Designing a minibinder against RusA

The target is the crossover junction endodeoxyribonuclease RusA from Idiomarina, possibly one domain of it: MITIELPFPPSTNTYYRNVRVGNRQMTKISQRGRKFRDECYWLLKQQRVCHKLSHSLRVTITLHPPTNQRRDLDNFNKALLDVMTHAGVYEDDSQIDHLTVIRSAVAKPGRVQVIIEPMGET

The starting design is a 69-residue minibinder: SPFTIPLTEEDKAFIREGLPYARAALADPEYRAEARRVIRQGEEMLRTGRADIFELAKVQAFLAKMRNQ

Predicted complex (target, then binder):
């Protein structure tokens, strides 16, 4: 079982930006997204959780938003999963066979707790 | 703070080597405000040998960015 503390992420629409390259729409990480990803990289290394886990995973995300403003619960998953993949917590998001997302109490500053377990541990 | 840790010698060396790049960034209006904060925080971290992990990550990320410019 791995427990991870992260800053509250930007929403998916803030973490990524859509750009037009020729006739195609392409999704790229935004400047704000890169700032968040770089901070999470160092934070994940400091927490010593970058083990390139290769097995089927259960991931629990507990959101502690910075305010009581209502937010769609699933707006933050892509940023969080991308930063953990980028830092090498696990090899690929496709390893996640069970994802739970929980809205919890406000925290100032906003925080997220992530718990990662093998699918065989309940 | 439950997130305050002692710095390793590697952490201190990274900050020490990176601070000149933050000082150089004071000349750039885009980075000036962040550079001031990072210099203050980095110097405090070196003085005390301790840091909150979230603040340490912000300092490290900025210093790494400035070194790559």
């Amino acid at each position: 079982m791995i427990t991870i503390e992260l800053p509250f992420p930007p929403s998916t629409n803030t973490y990524y930006r859509n750009v037009r390259v020729g006739n195609r729409q392409m999704t790229k990480i935004s400047q704000r997204g890169r700032k968040f990803r770089d901070e999470c990289y160092w934070l994940l290394k400091q927490q010593r959780v970058c083990h390139k886990l290769s097995h089927s995973l259960r991931v629990t995300i507990t959101l502690h938003p910075p305010t009581n403003q209502r937010r769609d619960l699933d707006n933050f998953n892509k940023a969080l999963l991308d930063v953990m993949t980028h830092a090498g917590v696990y090899e690929d998001d496709s390893q996640i066979d069970h994802l739970t997302v929980i809205r919890s109490a406000v925290a100032k500053p906003g925080r997220v707790q992530v718990i990662i377990e093998p699918m065989g541990e309940t | 703070s439950p997130f305050t840790i002692p710095l390793t010698e590697e952490d201190k060396a990274f900050i020490r080597e990176g601070l000149p790049y933050a000082r150089a960034a004071l000349a750039d209006p885009e980075y000036r405000a962040e550079a001031r904060r990072v210099i203050r925080q980095g110097e405090e971290m070196l003085r005390t040998g301790r840091a909150d992990i979230f603040e340490l990550a912000k300092v490290q990320a900025f210093l790494a960015k400035m070194r790559n410019q």

The site on the target combines helix residues Lys35, Asp38, Glu39, Trp42, Leu43, Gln46 and Gln47 with strand residues Glu5, Leu6, Pro7 and Arg111. All structures and effects on binding described here are computed, not measured in a laboratory.

Each trial mutates the reference, meaning the best design so far. At first this is the starting design, which has no reliable placement on the target.

We begin with Phe54→Ile in the binder's third helix, where no contacts can yet be assigned. Would you rate it positive, negative or null for predicted affinity? Negative, most likely. The variant cannot be placed reliably either, so contacts offer no explanation.

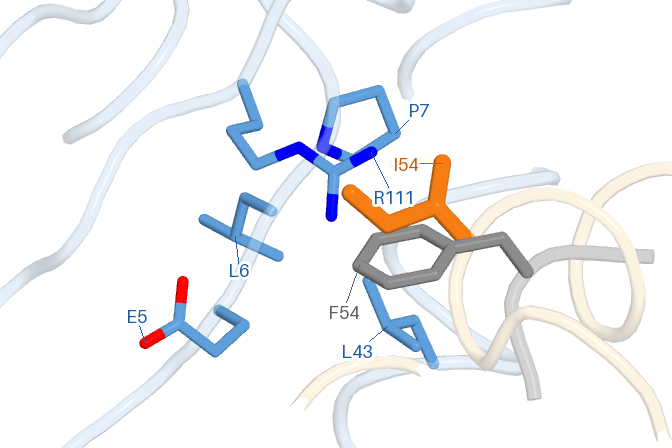
Phe54→Ile, with the old side chain gray, the new one orange, and target residues Glu5, Leu6, Pro7, Leu43 and Arg111 blue. Each close-up shows one of several predicted models, with close polar atoms joined by dashes; the description keeps to bonds found in a majority of the models.

Does Phe54→His, which gives that position a smaller, more polar ring, improve, impair or maintain predicted binding? It likely impairs it. Again there is no dependable structure to interpret, and phenylalanine stays.

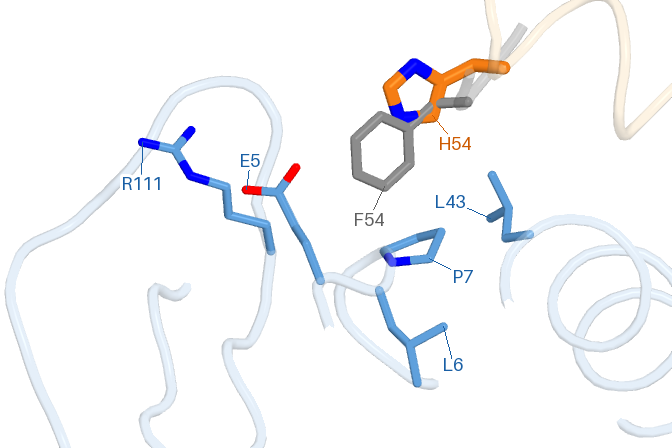
Phe54→His, with target residues Glu5, Leu6, Pro7, Leu43 and Arg111.

Ala64→Phe enlarges another third-helix residue whose contacts are unknown. Is predicted binding lower or higher? Much higher. The binder now takes a definite position, with Phe64 against the target's Trp42. Contact between two aromatic side chains plausibly supplies an anchor that a methyl group cannot. This design becomes the reference.

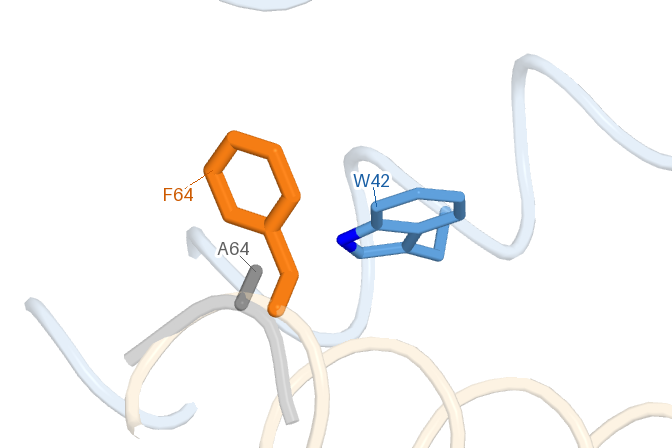
Ala64→Phe, with the target's Trp42.

One turn back, the binder's Ala61 rests against the target's Asp38 and Glu39. Does Ala61→Arg leave binding unchanged? No, predicted binding falls sharply, and the placement becomes uncertain. Although a positive charge could complement those acids, there is probably too little room for arginine.

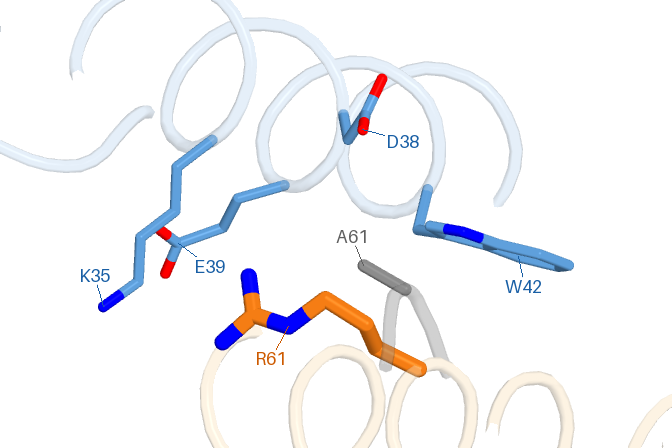
Ala61→Arg, with target residues Lys35, Asp38, Glu39 and Trp42.

Ile53, on the same binder helix, touches the target's Leu43. Is Ile53→Tyr positive, negative or null for modelled affinity? Strongly negative, most likely. No trustworthy complex emerges, perhaps because the long ring fits poorly where a compact, branched side chain meets leucine.

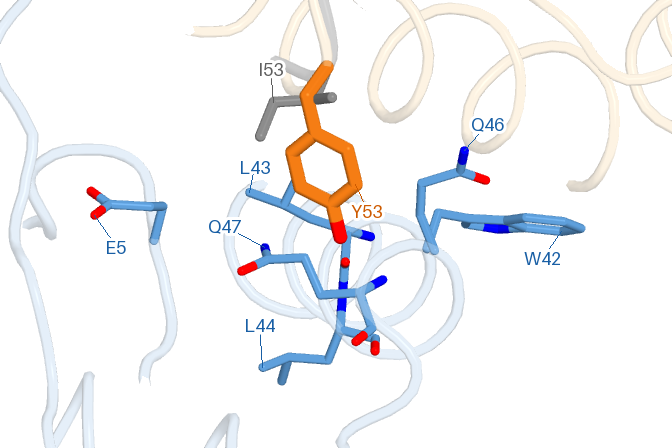
Ile53→Tyr, overlaid on the earlier design's pose, with target residues including Trp42, Leu43, Gln46 and Gln47.

Ala61→Gly removes the methyl group facing the target's Asp38 and Glu39. Should we expect binding to improve, suffer or hold? It is predicted to suffer badly, and the binder loses its defined position. Glycine may cost both contact and helix stability. Taken with arginine, this suggests a need for a small, helix-forming residue.

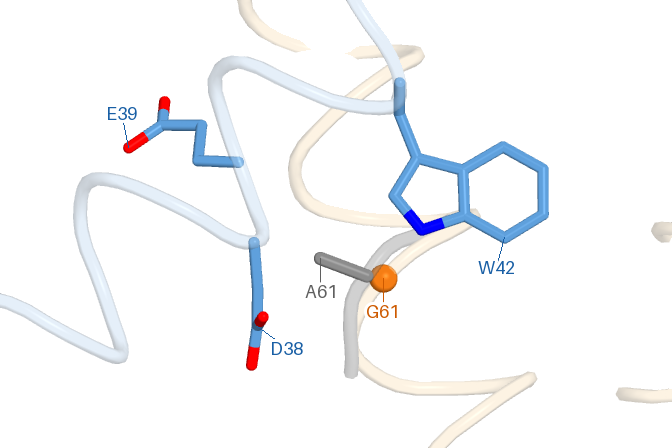
Ala61→Gly, with target residues Asp38, Glu39 and Trp42.

In the binder's second helix, Glu34 forms a salt bridge with the target's Lys35. Is computed binding lower or higher after Glu34→Tyr? Far higher. Yet Tyr34 only grazes the target's Lys35 and Glu39, and the binder's Phe3 loses contact with the target's Arg111. These contacts do not explain the gain, though removing a negative charge near Glu39 might ease repulsion. Tyr34 joins Phe64 in the reference.

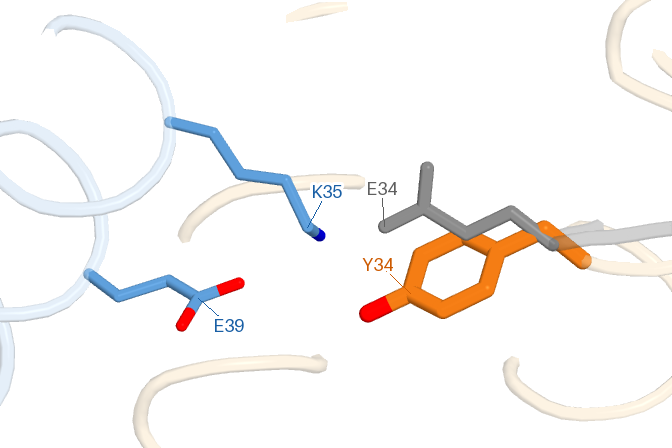
Glu34→Tyr, with target residues Lys35 and Glu39.

The binder's Ile53 now lies against the target's Leu43 and Gln47. Does Ile53→Phe leave predicted binding as it is? No, it drops steeply, with no reliable arrangement of the two chains. Phenylalanine lacks tyrosine's hydroxyl, so the ring's bulk and shape look like the shared problem.

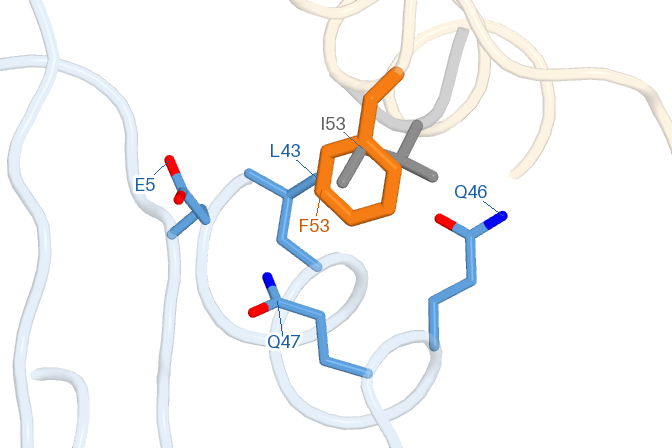
Ile53→Phe, with target residues Glu5, Leu43, Gln46 and Gln47.

In the reference, the binder's Phe54 nestles among the target's Glu5, Leu6, Pro7, Leu43 and Arg111. How would you rate Phe54→Leu for predicted affinity: positive, negative or null? Very negative, most likely. The binder's location becomes doubtful. Leucine is hydrophobic too, but probably cannot fill this junction of strand and helix as a broad, flat ring does.

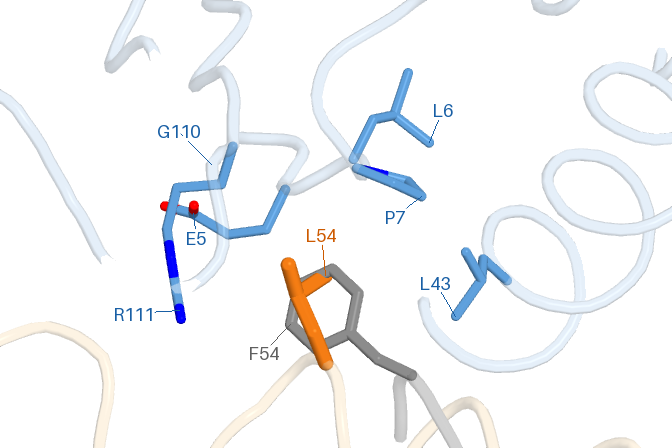
Phe54→Leu, with target residues including Glu5, Leu6, Pro7, Leu43 and Arg111.

Ile53→Val trims one carbon from the side chain touching the target's Leu43 and Gln47. Does that improve, impair or maintain modelled binding? It likely impairs it severely, leaving no credible placement. Valine keeps the branching, so the missing reach may be what matters.

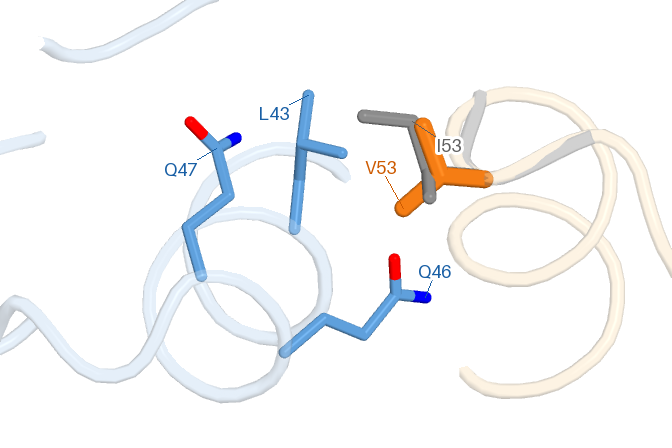
Ile53→Val, overlaid on the earlier design's pose, with target residues Leu43, Gln46 and Gln47.

Lys58, in the binder's third helix, leans on the target's Glu39. Is binding expected to be lower or higher after Lys58→Asp? Much lower, and the complex is no longer well defined. Replacing a long, positive side chain with a short, negative one probably removes contact and repels the glutamate.

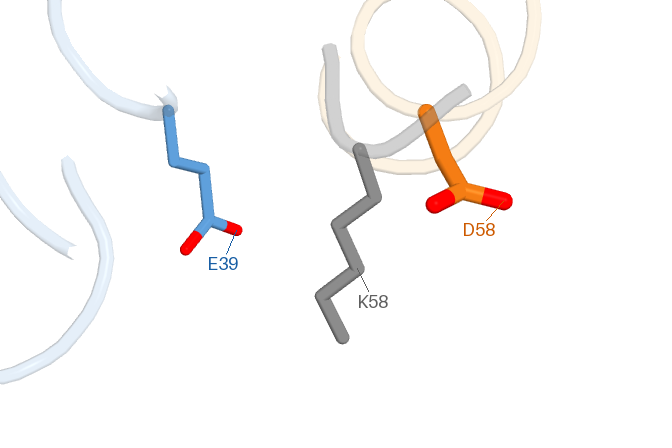
Lys58→Asp, with the target's Glu39.

Ile53→Thr brings a hydroxyl to the position that meets the target's Leu43 and Gln47. Is binding unaffected? No, it is predicted to weaken greatly. The binder can still be placed, but Thr53 merely brushes the target's Leu43 and Gln46. Like valine, threonine seems too short, and its polarity may suit leucine poorly.

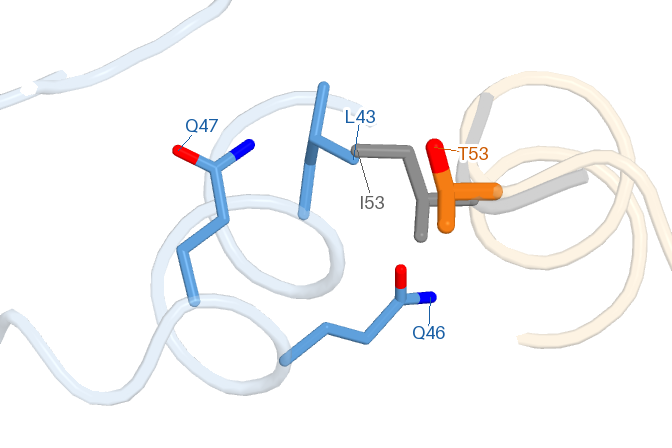
Ile53→Thr, with target residues Leu43, Gln46 and Gln47.

Ala57, in the binder's third helix, sits against the target's Trp42 and Leu43. Is Ala57→Tyr positive, negative or null for computed affinity? Heavily negative, most likely, with no convincing bound structure. A large ring here presumably holds the binder's helix away from the target's.

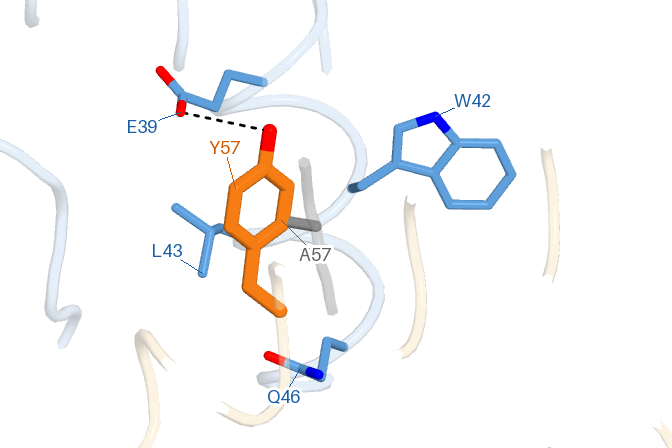
Ala57→Tyr, with target residues Glu39, Trp42, Leu43 and Gln46.

Ala57→Gly instead takes away the methyl group touching the target's Trp42 and Leu43. Will predicted binding strengthen, weaken or hold? It likely weakens a great deal, and the placement is again unreliable. Alanine appears to fill a shallow space while supporting the helix, and glycine would do neither.

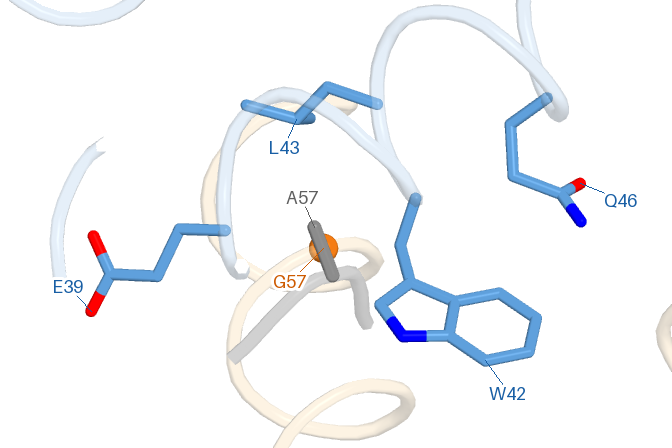
Ala57→Gly, with target residues Glu39, Trp42, Leu43 and Gln46.

Phe54→Asn substitutes a small amide for the ring lodged among the target's Glu5, Leu6, Pro7, Leu43 and Arg111. Is modelled binding lower or higher? Far lower, with no settled position for the binder. Alongside isoleucine, histidine and leucine, this suggests that the spot needs a side chain both large and nonpolar.

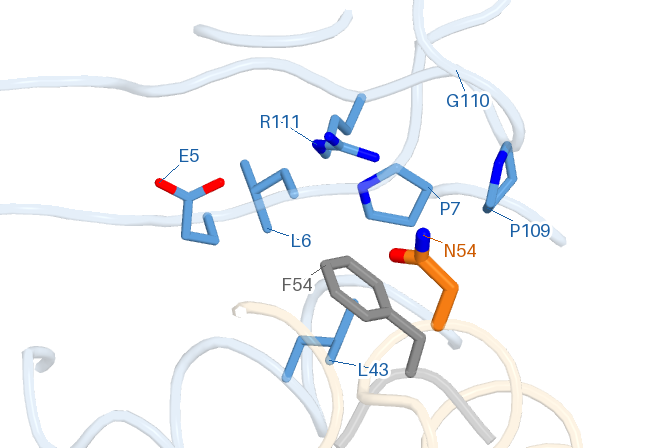
Phe54→Asn, with target residues including Glu5, Leu6, Pro7, Leu43 and Arg111.

Gln60, in the binder's third helix, lies along the target's Trp42. Does Gln60→Leu leave predicted binding unchanged? No, it goes down sharply, and the binder cannot be positioned with confidence. Leucine might seem a natural partner for tryptophan, but its branching may fit poorly, and it has no amide to offer the target's nearby Gln46.

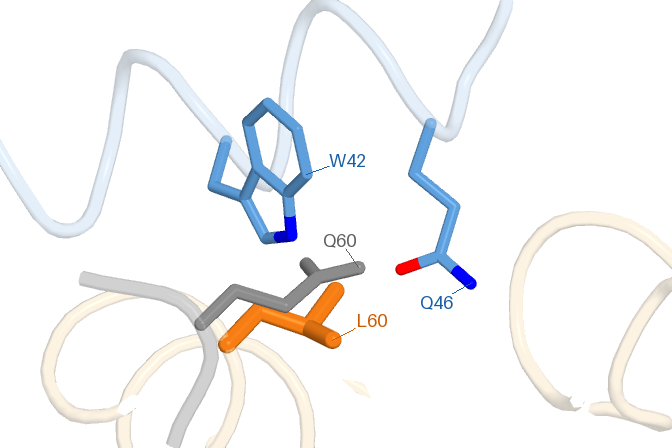
Gln60→Leu, with target residues Trp42 and Gln46.

Phe3, in a binder loop, touches the target's Glu5. Would you call Phe3→Tyr positive, negative or null for predicted affinity? Positive, most likely. Tyr3 keeps that contact and adds a hydrogen bond to Glu5, which probably accounts for the gain. The mutation is carried into the reference.

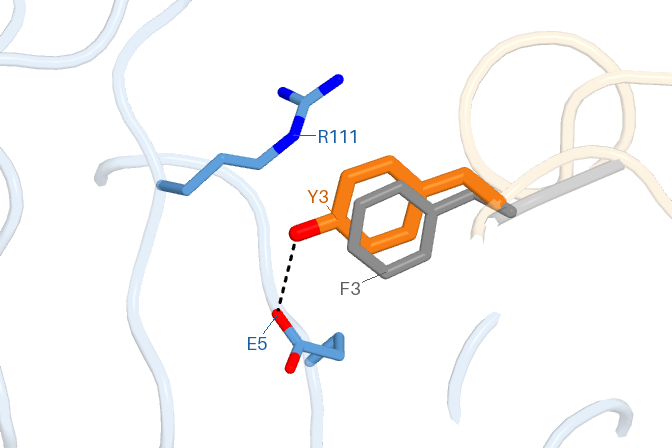
Phe3→Tyr, with target residues Glu5 and Arg111.

Leu56, in the binder's third helix, presses on the target's Gln46. Does Leu56→Ser improve, impair or maintain computed binding? It likely impairs it greatly, and no dependable complex remains. Even a polar residue like glutamine offers carbon surface to cover, and serine is probably too short to reach it.

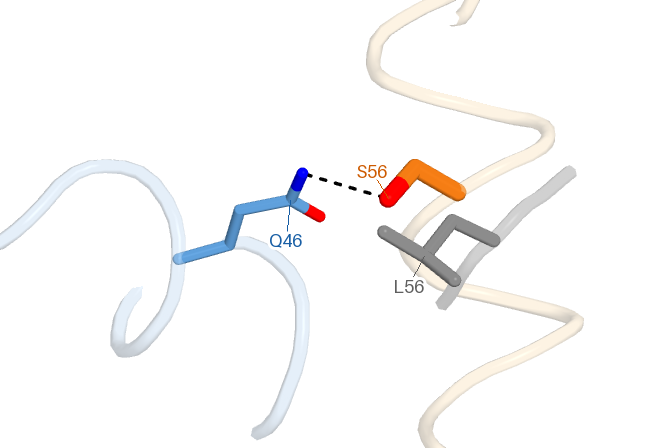
Leu56→Ser, with the target's Gln46.

The best design overall carries Phe3→Tyr, Glu34→Tyr and Ala64→Phe: SPYTIPLTEEDKAFIREGLPYARAALADPEYRAYARRVIRQGEEMLRTGRADIFELAKVQAFLFKMRNQ

It is predicted to bind far better than the starting design, through a confidently modelled interface. In this complex the binder's Tyr34 and Gln60 form hydrogen bonds with the target's Lys35 and Gln46, respectively, and Phe14 from the binder's first helix also contacts the target's Trp42.

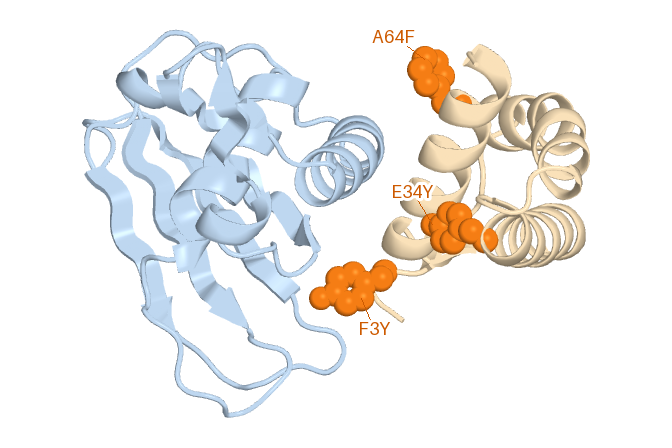
The whole final complex, with the target pale blue, the binder pale orange, and side chains that differ from the start as orange spheres.

What, then, does this target want? The predictions favor a closely fitted third helix with an aromatic anchor toward each end of its contact face: Phe54 between the target's strand residues and Leu43, and Phe64 on the target's Trp42. Along that face they favor hydrophobic Ile53 and Leu56, small Ala57 and Ala61, positive Lys58 beside the target's Glu39, and the amide of Gln60. Outside that helix, they favor tyrosines at binder positions 3 and 34, able to hydrogen-bond to the target's Glu5 and Lys35.

On the binder, the predictions argue against rings or shorter side chains at 53, smaller replacements for Phe54, and either bulk or glycine at 57 and 61. They also disfavor serine at 56, aspartate at 58 and leucine at 60.